# Single mutations in a nanobody designed against MoaD

The target is the molybdopterin biosynthesis protein MoaD from the Azotobacter group.

Target sequence: MPTLFVPAPFRKSVEDLSRLEVGAGSVSALLREVDTRYPGFNAQLHGPDGSVKKYIRIFVNGKDIKALDGMETALDTRDEVFIVSAMAGG

Starting nanobody, numbered sequentially along the chain: QVQLQESGGGLVQAGGSLRLSCAASGSSTGFIFAGWYRQAPGKQREFVAISVAGYLLYAGSVKGRFTISRDNAKNTVYLQMNSLEPEDTAVYYCNVEDPRDGYWGQGTQVTVSA

Predicted starting complex, target first:
Amino acid sequence: MPTLFVPAPFRKSVEDLSRLEVGAGSVSALLREVDTRYPGFNAQLHGPDGSVKKYIRIFVNGKDIKALDGMETALDTRDEVFIVSAMAGG
Amino acid sequence: QVQLQESGGGLVQAGGSLRLSCAASGSSTGFIFAGWYRQAPGKQREFVAISVAGYLLYAGSVKGRFTISRDNAKNTVYLQMNSLEPEDTAVYYCNVEDPRDGYWGQGTQVTVSA
């Protein structure tokens, strides 16, 4: 299963875990599965207009998904997904 | 509690170089994330460079000019900044994260004059 690395500001919403194994075929599917397990997780990533907040970046295997297929970036079972936040959280 | 001390900022002419250091003190169990962020006046804080799980991640605006590195024996994170431009002027913040929490430094000013 792909591994999601959770930045510190978001860990309280996922039982204080820093990493999760999440069965999903794409970044968007991965985020939906995490939100299903931990309701409210995706709300922390999105601004009022429904887009991902400007200070949030998502990487797959060290590459920004903006340089890949965005939220539809395909995931393999050994892929590592990183959420990065420039804000301290809250 | 982990405390971070940034150093190495200052005033430099365009085309110059600076090396930022971020030393972690207090109890530490190793860092999952270590990185640098910056905030220019009137702008949101943005990521600059991050070292995580064997990957080095760079903002597009600094790729090829900046290099992040770590010295785990000293609990220190570095940012080598080459070919500096006036647009790199900002307060630079060190951020490290262990499995339980994230920690931020107070920031160091970098000013790049034309």
């Amino acid at each position: 299963m792909p591994t999601l690395f959770v930045p510190a500001p978001f860990r309280k919403s996922v039982e204080d875990l820093s990493r999760l194994e999440v069965g999903a075929g794409s970044v968007s599917a991965l985020l939906r599965e995490v939100d299903t397990r931990y309701p409210g997780f995706n709300a922390q990533l999105h601004g009022p207009d429904g887009s991902v907040k400007k200070y949030i970046r998502i990487f797959v295997n060290g590459k920004d998904i903006k340089a890949l297929d965005g939220m539809e970036t395909a995931l393999d079972t050994r892929d590592e997904v990183f959420i990065v936040s420039a804000m301290a959280g809250g | 509690q982990v405390q971070l001390q940034e150093s190495g900022g200052g005033l430099v002419q365009a085309g110059g170089s600076l090396r930022l250091s971020c030393a972690a003190s207090g109890s530490s169990t190793g860092f999952i994330f270590a990185g640098w962020y910056r905030q220019a006046p009137g702008k949101q804080r943005e990521f600059v460079a991050i070292s995580v799980a064997g990957y080095l991640l760079y903002a597009g605006s600094v790729k090829g000019r900046f290099t992040i590195s770590r010295d785990n024996a000293k609990n220190t994170v570095y940012l080598q900044m080459n070919s500096l431009e006036p647009e790199d002027t900002a307060v630079y913040y060190c951020n490290v994260e262990d499995p339980r929490d994230g920690y931020w430094g107070q920031g160091t000013q970098v000013t790049v004059s034309a």

All structures and binding outcomes described here are computed predictions, and none has been measured.

## 1. Glu97 to Val

Mutating Glu97 to Val in the binder's CDR3 is predicted to be strongly deleterious. The glutamate rests against target Ala8, hydrogen bonds to its backbone and forms a salt bridge with target Arg11. With valine, no reliable model of the complex emerges. A nonpolar side chain can form neither bond, which probably explains the loss, and the starting design remains the current lead.

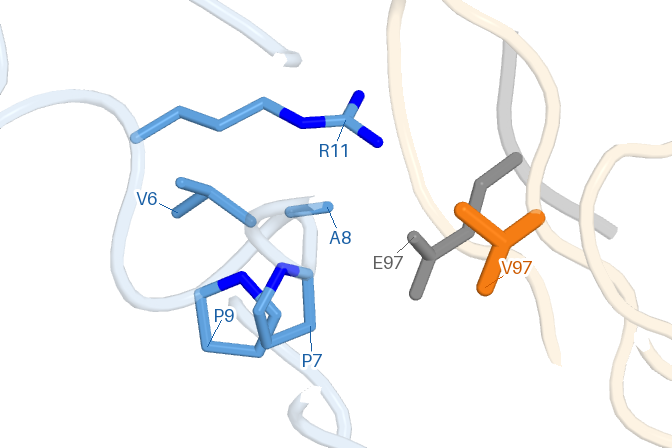
Binder Glu97 to Val beside target Pro7, Ala8 and Arg11, with the old side chain in gray, the new one in orange and target residues in blue. These views use one predicted model apiece and draw its polar contacts as dashes; the text follows the consensus of the predictions, so the two can differ.

## 2. Phe33 to Gln

In CDR1, Phe33 to Gln is predicted to be beneficial, and the variant becomes the current lead. The phenylalanine lies against target Phe82, whereas the glutamine has no persistent partner on the target. The contacts therefore do not explain the gain, although they suggest that this aromatic pairing is dispensable.

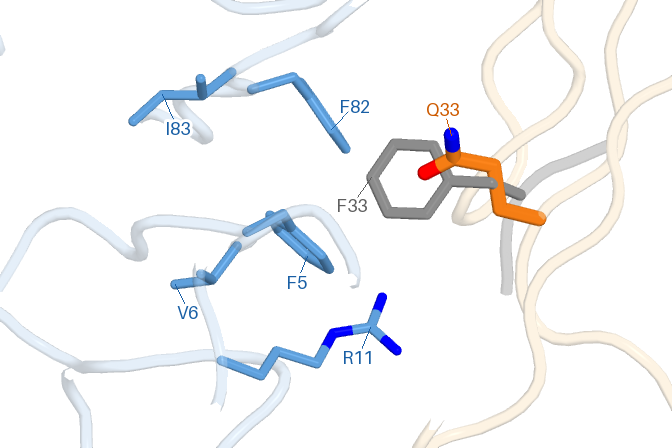
Binder Phe33 to Gln, with target Phe5, Arg11 and Phe82.

## 3. Tyr55 to Arg

A beneficial effect is predicted for Tyr55 to Arg in CDR2, and the mutation joins Gln33 in the current lead. The tyrosine contacts target Asn61, Gly62, Glu80 and Phe82, with a hydrogen bond to Glu80. Arginine stays against Asn61 and Phe82 and forms a salt bridge with Glu80. Elsewhere, binder Leu57 gains contact with target Phe82, while binder Glu97 loses contact with target Pro7. Placing a positive charge opposite the target's carboxylate is the likely source of the improvement.

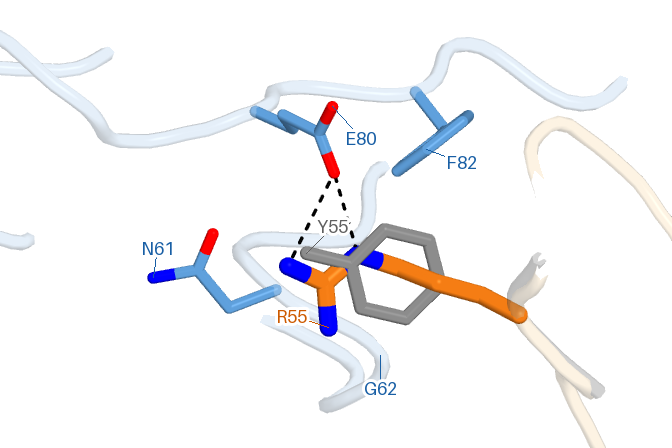
Binder Tyr55 to Arg among target Asn61, Gly62, Glu80 and Phe82.

## 4. Ile32 to Asp

The CDR1 mutation Ile32 to Asp is predicted to be deleterious and is not kept. Isoleucine only grazes target Arg11 and Ser18, and aspartate holds no lasting contact with either. A negative charge near Arg11 thus yields no stable salt bridge in the model, and the lost hydrophobic bulk may have supported the loop.

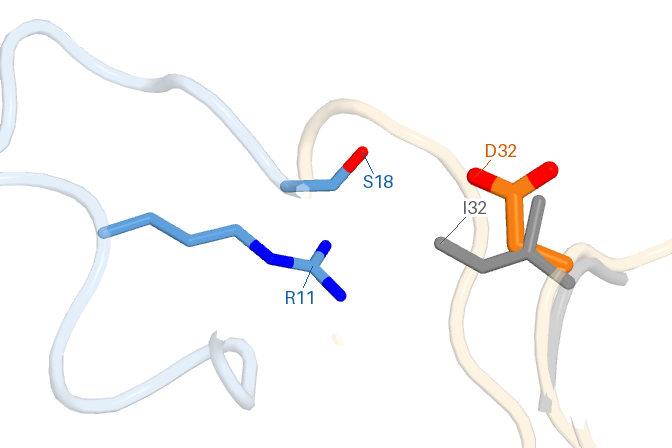
Binder Ile32 to Asp, near target Arg11 and Ser18.

## 5. Asp101 to Tyr

Changing Asp101 to Tyr in CDR3 is predicted to be neutral, so the current lead stands. Both side chains make only marginal contact with target Ala8 and Arg11, and the ring apparently finds no additional surface to cover. Binder Trp104 loses its contact with target Ala88 at no evident net cost.

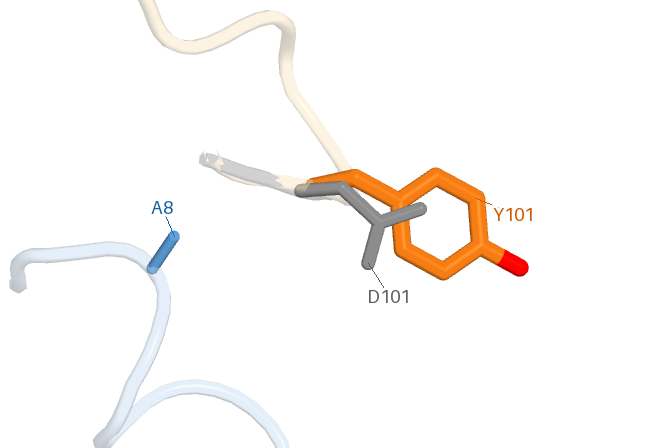
Binder Asp101 to Tyr, with target Ala8.

## 6. Glu97 to Ser

For Glu97 to Ser, the predicted effect is strongly deleterious, and the binder keeps its glutamate. The serine variant cannot be placed on the target with confidence. Serine is polar, but it is uncharged and probably too short to reproduce the glutamate's bonds to target Arg11 and the Ala8 backbone. Together with step 1, this suggests that the position needs reach and negative charge.

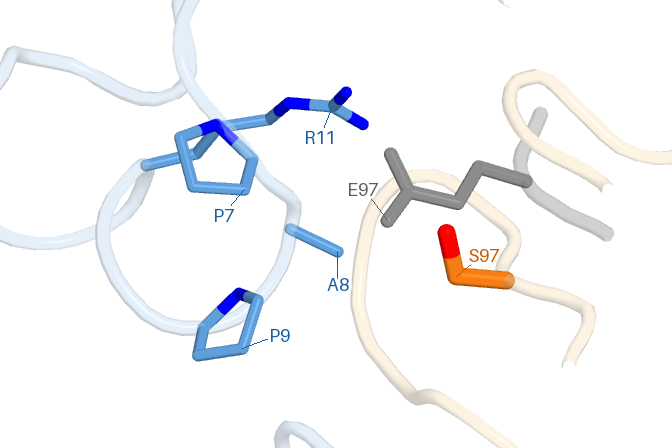
Binder Glu97 to Ser beside target Pro7, Ala8, Pro9 and Arg11.

## 7. Leu57 to Phe

Leu57 to Phe, in CDR2, is predicted to be highly deleterious and is discarded. The leucine fits against target Phe59, Gly62 and Phe82, while the phenylalanine variant has no dependable binding geometry. An aromatic patch might seem to suit another ring, but the larger, more rigid side chain may not fit the space that leucine fills.

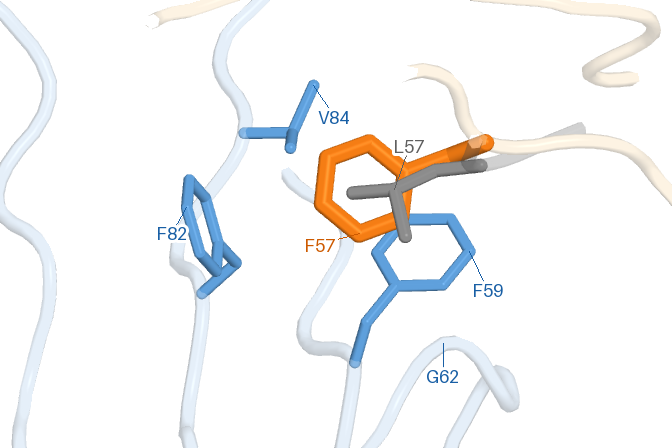
Binder Leu57 to Phe, with target Phe59, Gly62, Phe82 and Val84.

## 8. Arg100 to Lys

The prediction for Arg100 to Lys in CDR3 is neutral, leaving the current lead unchanged. Either residue merely brushes target Arg11. The exchange preserves a long, positively charged side chain at the edge of the interface, where arginine's guanidinium group appears to have no special role.

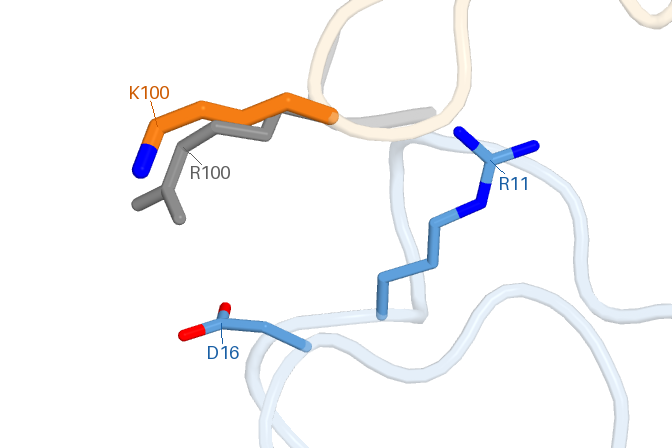
Binder Arg100 to Lys, near target Arg11 and Asp16.

## 9. Leu56 to Ile

Mutating Leu56 to Ile in CDR2 is predicted to be strongly deleterious, and leucine is retained. Its faint contact with target Gly62 disappears, and binder Arg45 in the framework no longer rests on target Ala86. These small changes do not readily explain so large an effect. One possibility is that isoleucine's branch next to the backbone disturbs the flanking binder residues Arg55 and Leu57.

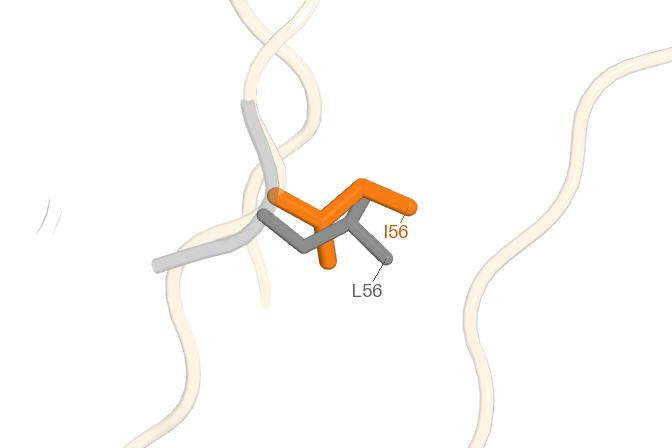
Binder Leu56 to Ile, with no target residue close enough to be drawn.

## 10. Ile32 to Thr

A deleterious effect is predicted for Ile32 to Thr, which is not carried forward. Threonine keeps isoleucine's branched shape but gives up the light contacts with target Arg11 and Ser18. As with aspartate in step 4, a smaller, more polar residue fares worse, consistent with a role for hydrophobic bulk in shaping CDR1.

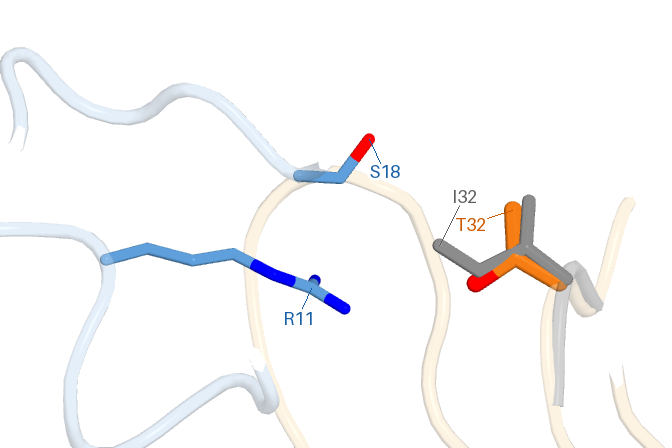
Binder Ile32 to Thr, with target Arg11 and Ser18.

## 11. Asp101 to Glu

Asp101 to Glu is predicted to be neutral, and aspartate stays in the current lead. The extra methylene leaves the acidic side chain on the fringe of target Ala8 and Arg11. Since tyrosine is also tolerated, this binder position seems to contribute little to recognition.

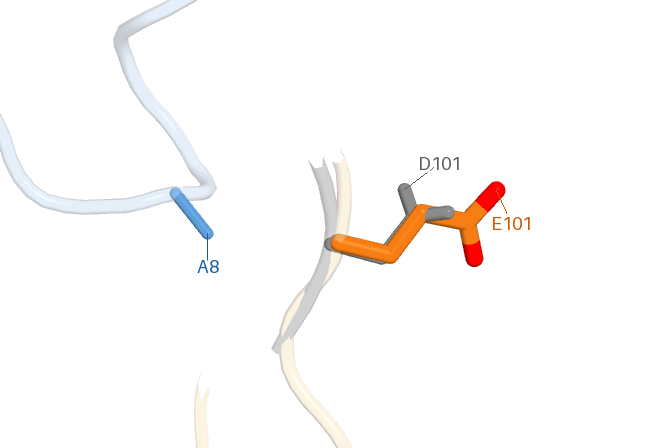
Binder Asp101 to Glu, near target Ala8.

## 12. Arg55 to Lys

Changing binder Arg55 to Lys is predicted to be strongly deleterious, so arginine remains. Lysine preserves the salt bridge with target Glu80 and the contact with Phe82, but it no longer lies against Asn61. Positive charge alone appears insufficient. Arginine's broad, flat guanidinium group may be what lets one side chain engage Glu80 and Asn61 together.

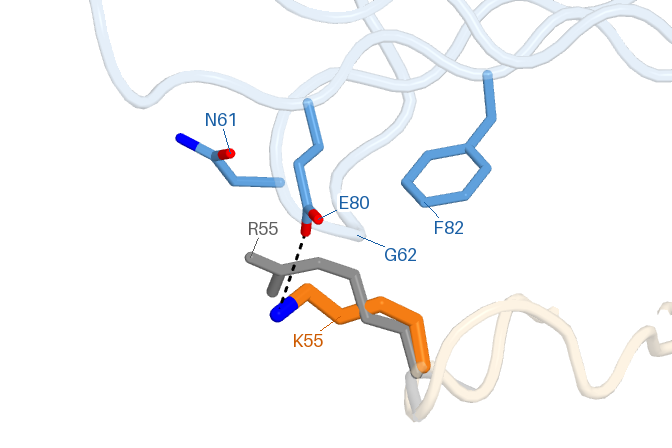
Binder Arg55 to Lys among target Asn61, Gly62, Glu80 and Phe82.

## 13. Arg55 to Val

The predicted effect of Arg55 to Val is highly deleterious, and the current lead is unchanged. Valine still touches target Phe82 but loses both the Glu80 salt bridge and the Asn61 contact. Binder Ala53 also comes away from Phe82. Tyrosine and arginine both reach Asn61, whereas lysine and valine do not, which suggests that this contact matters.

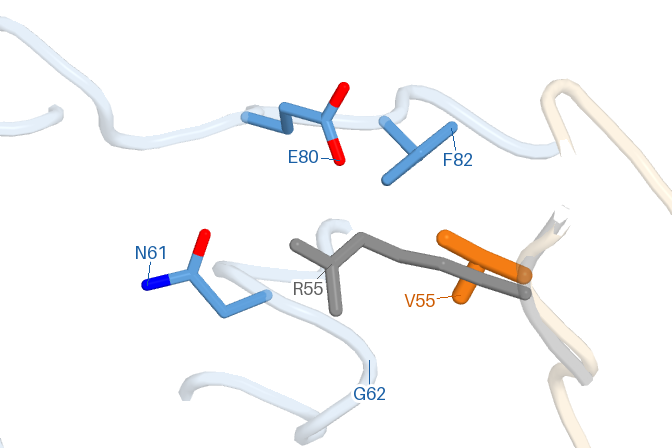
Binder Arg55 to Val, with target Asn61, Gly62, Glu80 and Phe82.

## 14. Tyr58 to Val

In CDR2, Tyr58 to Val is predicted to be deleterious and is dropped. Both residues only skim target Phe59, so the local contacts offer no explanation. Binder Trp104 loses contact with target Ala88, but the same loss accompanies a neutral outcome in step 5 and is unlikely to be the whole cause.

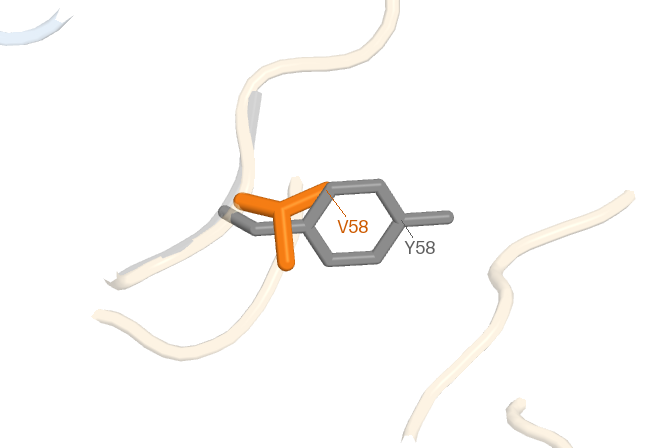
Binder Tyr58 to Val, with no target residue near enough to appear.

## 15. Ile50 to Leu

Ile50 to Leu, in CDR2, is predicted to be strongly beneficial and enters the current lead. Both isomers sit against target Val84, and with leucine the binder's framework residue Phe47 gains contact with target Arg57. Moving the branch one carbon away from the backbone may let these surfaces settle together more closely while preserving the hydrophobic match.

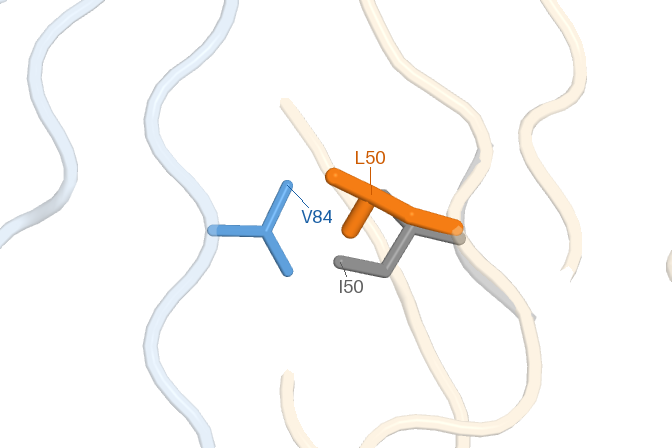
Binder Ile50 to Leu beside target Val84.

## 16. Leu56 to Glu

A neutral outcome is predicted for Leu56 to Glu, and the current lead keeps leucine. In this background, neither side chain contacts the target consistently. Tolerance of a charged residue suggests that the penalty in step 9 comes from branching near the backbone, although the two steps start from different leads.

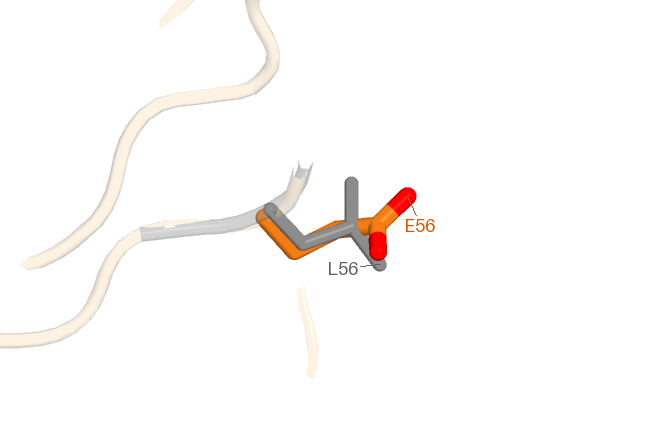
Binder Leu56 to Glu, with no target residue within drawing distance.

## 17. Ala53 to His

Mutating Ala53 to His in CDR2 is predicted to be deleterious, and alanine is retained. Both residues lie against target Phe5 and Phe82, so a change of partners does not account for the result. The bulkier, more polar imidazole may suit this hydrophobic spot less well than a methyl group.

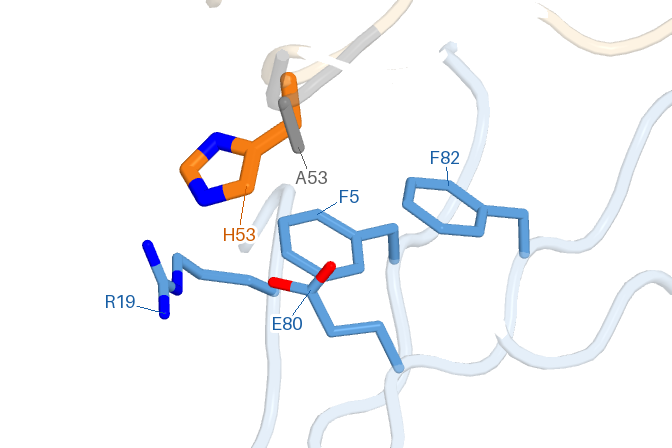
Binder Ala53 to His, with target Phe5, Arg19, Glu80 and Phe82.

## The final design and the target's preferences

The best design combines Phe33 to Gln, Tyr55 to Arg and Ile50 to Leu. It is predicted to be a large improvement on the starting nanobody, and its interface is modelled with confidence.

Final sequence: QVQLQESGGGLVQAGGSLRLSCAASGSSTGFIQAGWYRQAPGKQREFVALSVAGRLLYAGSVKGRFTISRDNAKNTVYLQMNSLEPEDTAVYYCNVEDPRDGYWGQGTQVTVSA

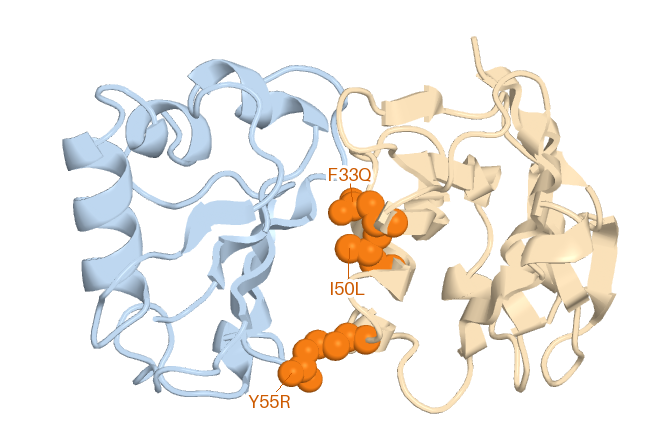
The whole final complex, with the target in pale blue, the binder in pale orange and the mutated side chains Gln33, Leu50 and Arg55 as orange spheres.

The predictions favor a binder that covers the target's hydrophobic strand surface with closely fitting side chains. Binder Leu50 meets target Val84, Val52 and Ala53 meet Phe82, and Phe47 and Leu57 meet Phe59. Framework residues Tyr37, Arg45 and Trp104 extend the interface to target Ala86, although these three, like Phe47 and Val52, are untested by mutation. Shape appears decisive, with leucine preferred over isoleucine at binder position 50, and rings disfavored at 53 and 57.

Long, charged side chains complete the predicted interface. Binder Glu97 pairs with target Arg11 and the Ala8 backbone, while binder Arg55 pairs with target Glu80 and, in the final model, hydrogen bonds to Asn61. Short, uncharged replacements are disfavored at both positions, as is lysine at 55.

At the binder's periphery, the predictions favor glutamine over phenylalanine at 33 and tolerate the mutations tried at 100 and 101. They also favor keeping Ile32 and Tyr58 and avoiding isoleucine at 56, even though these positions make little contact with the target.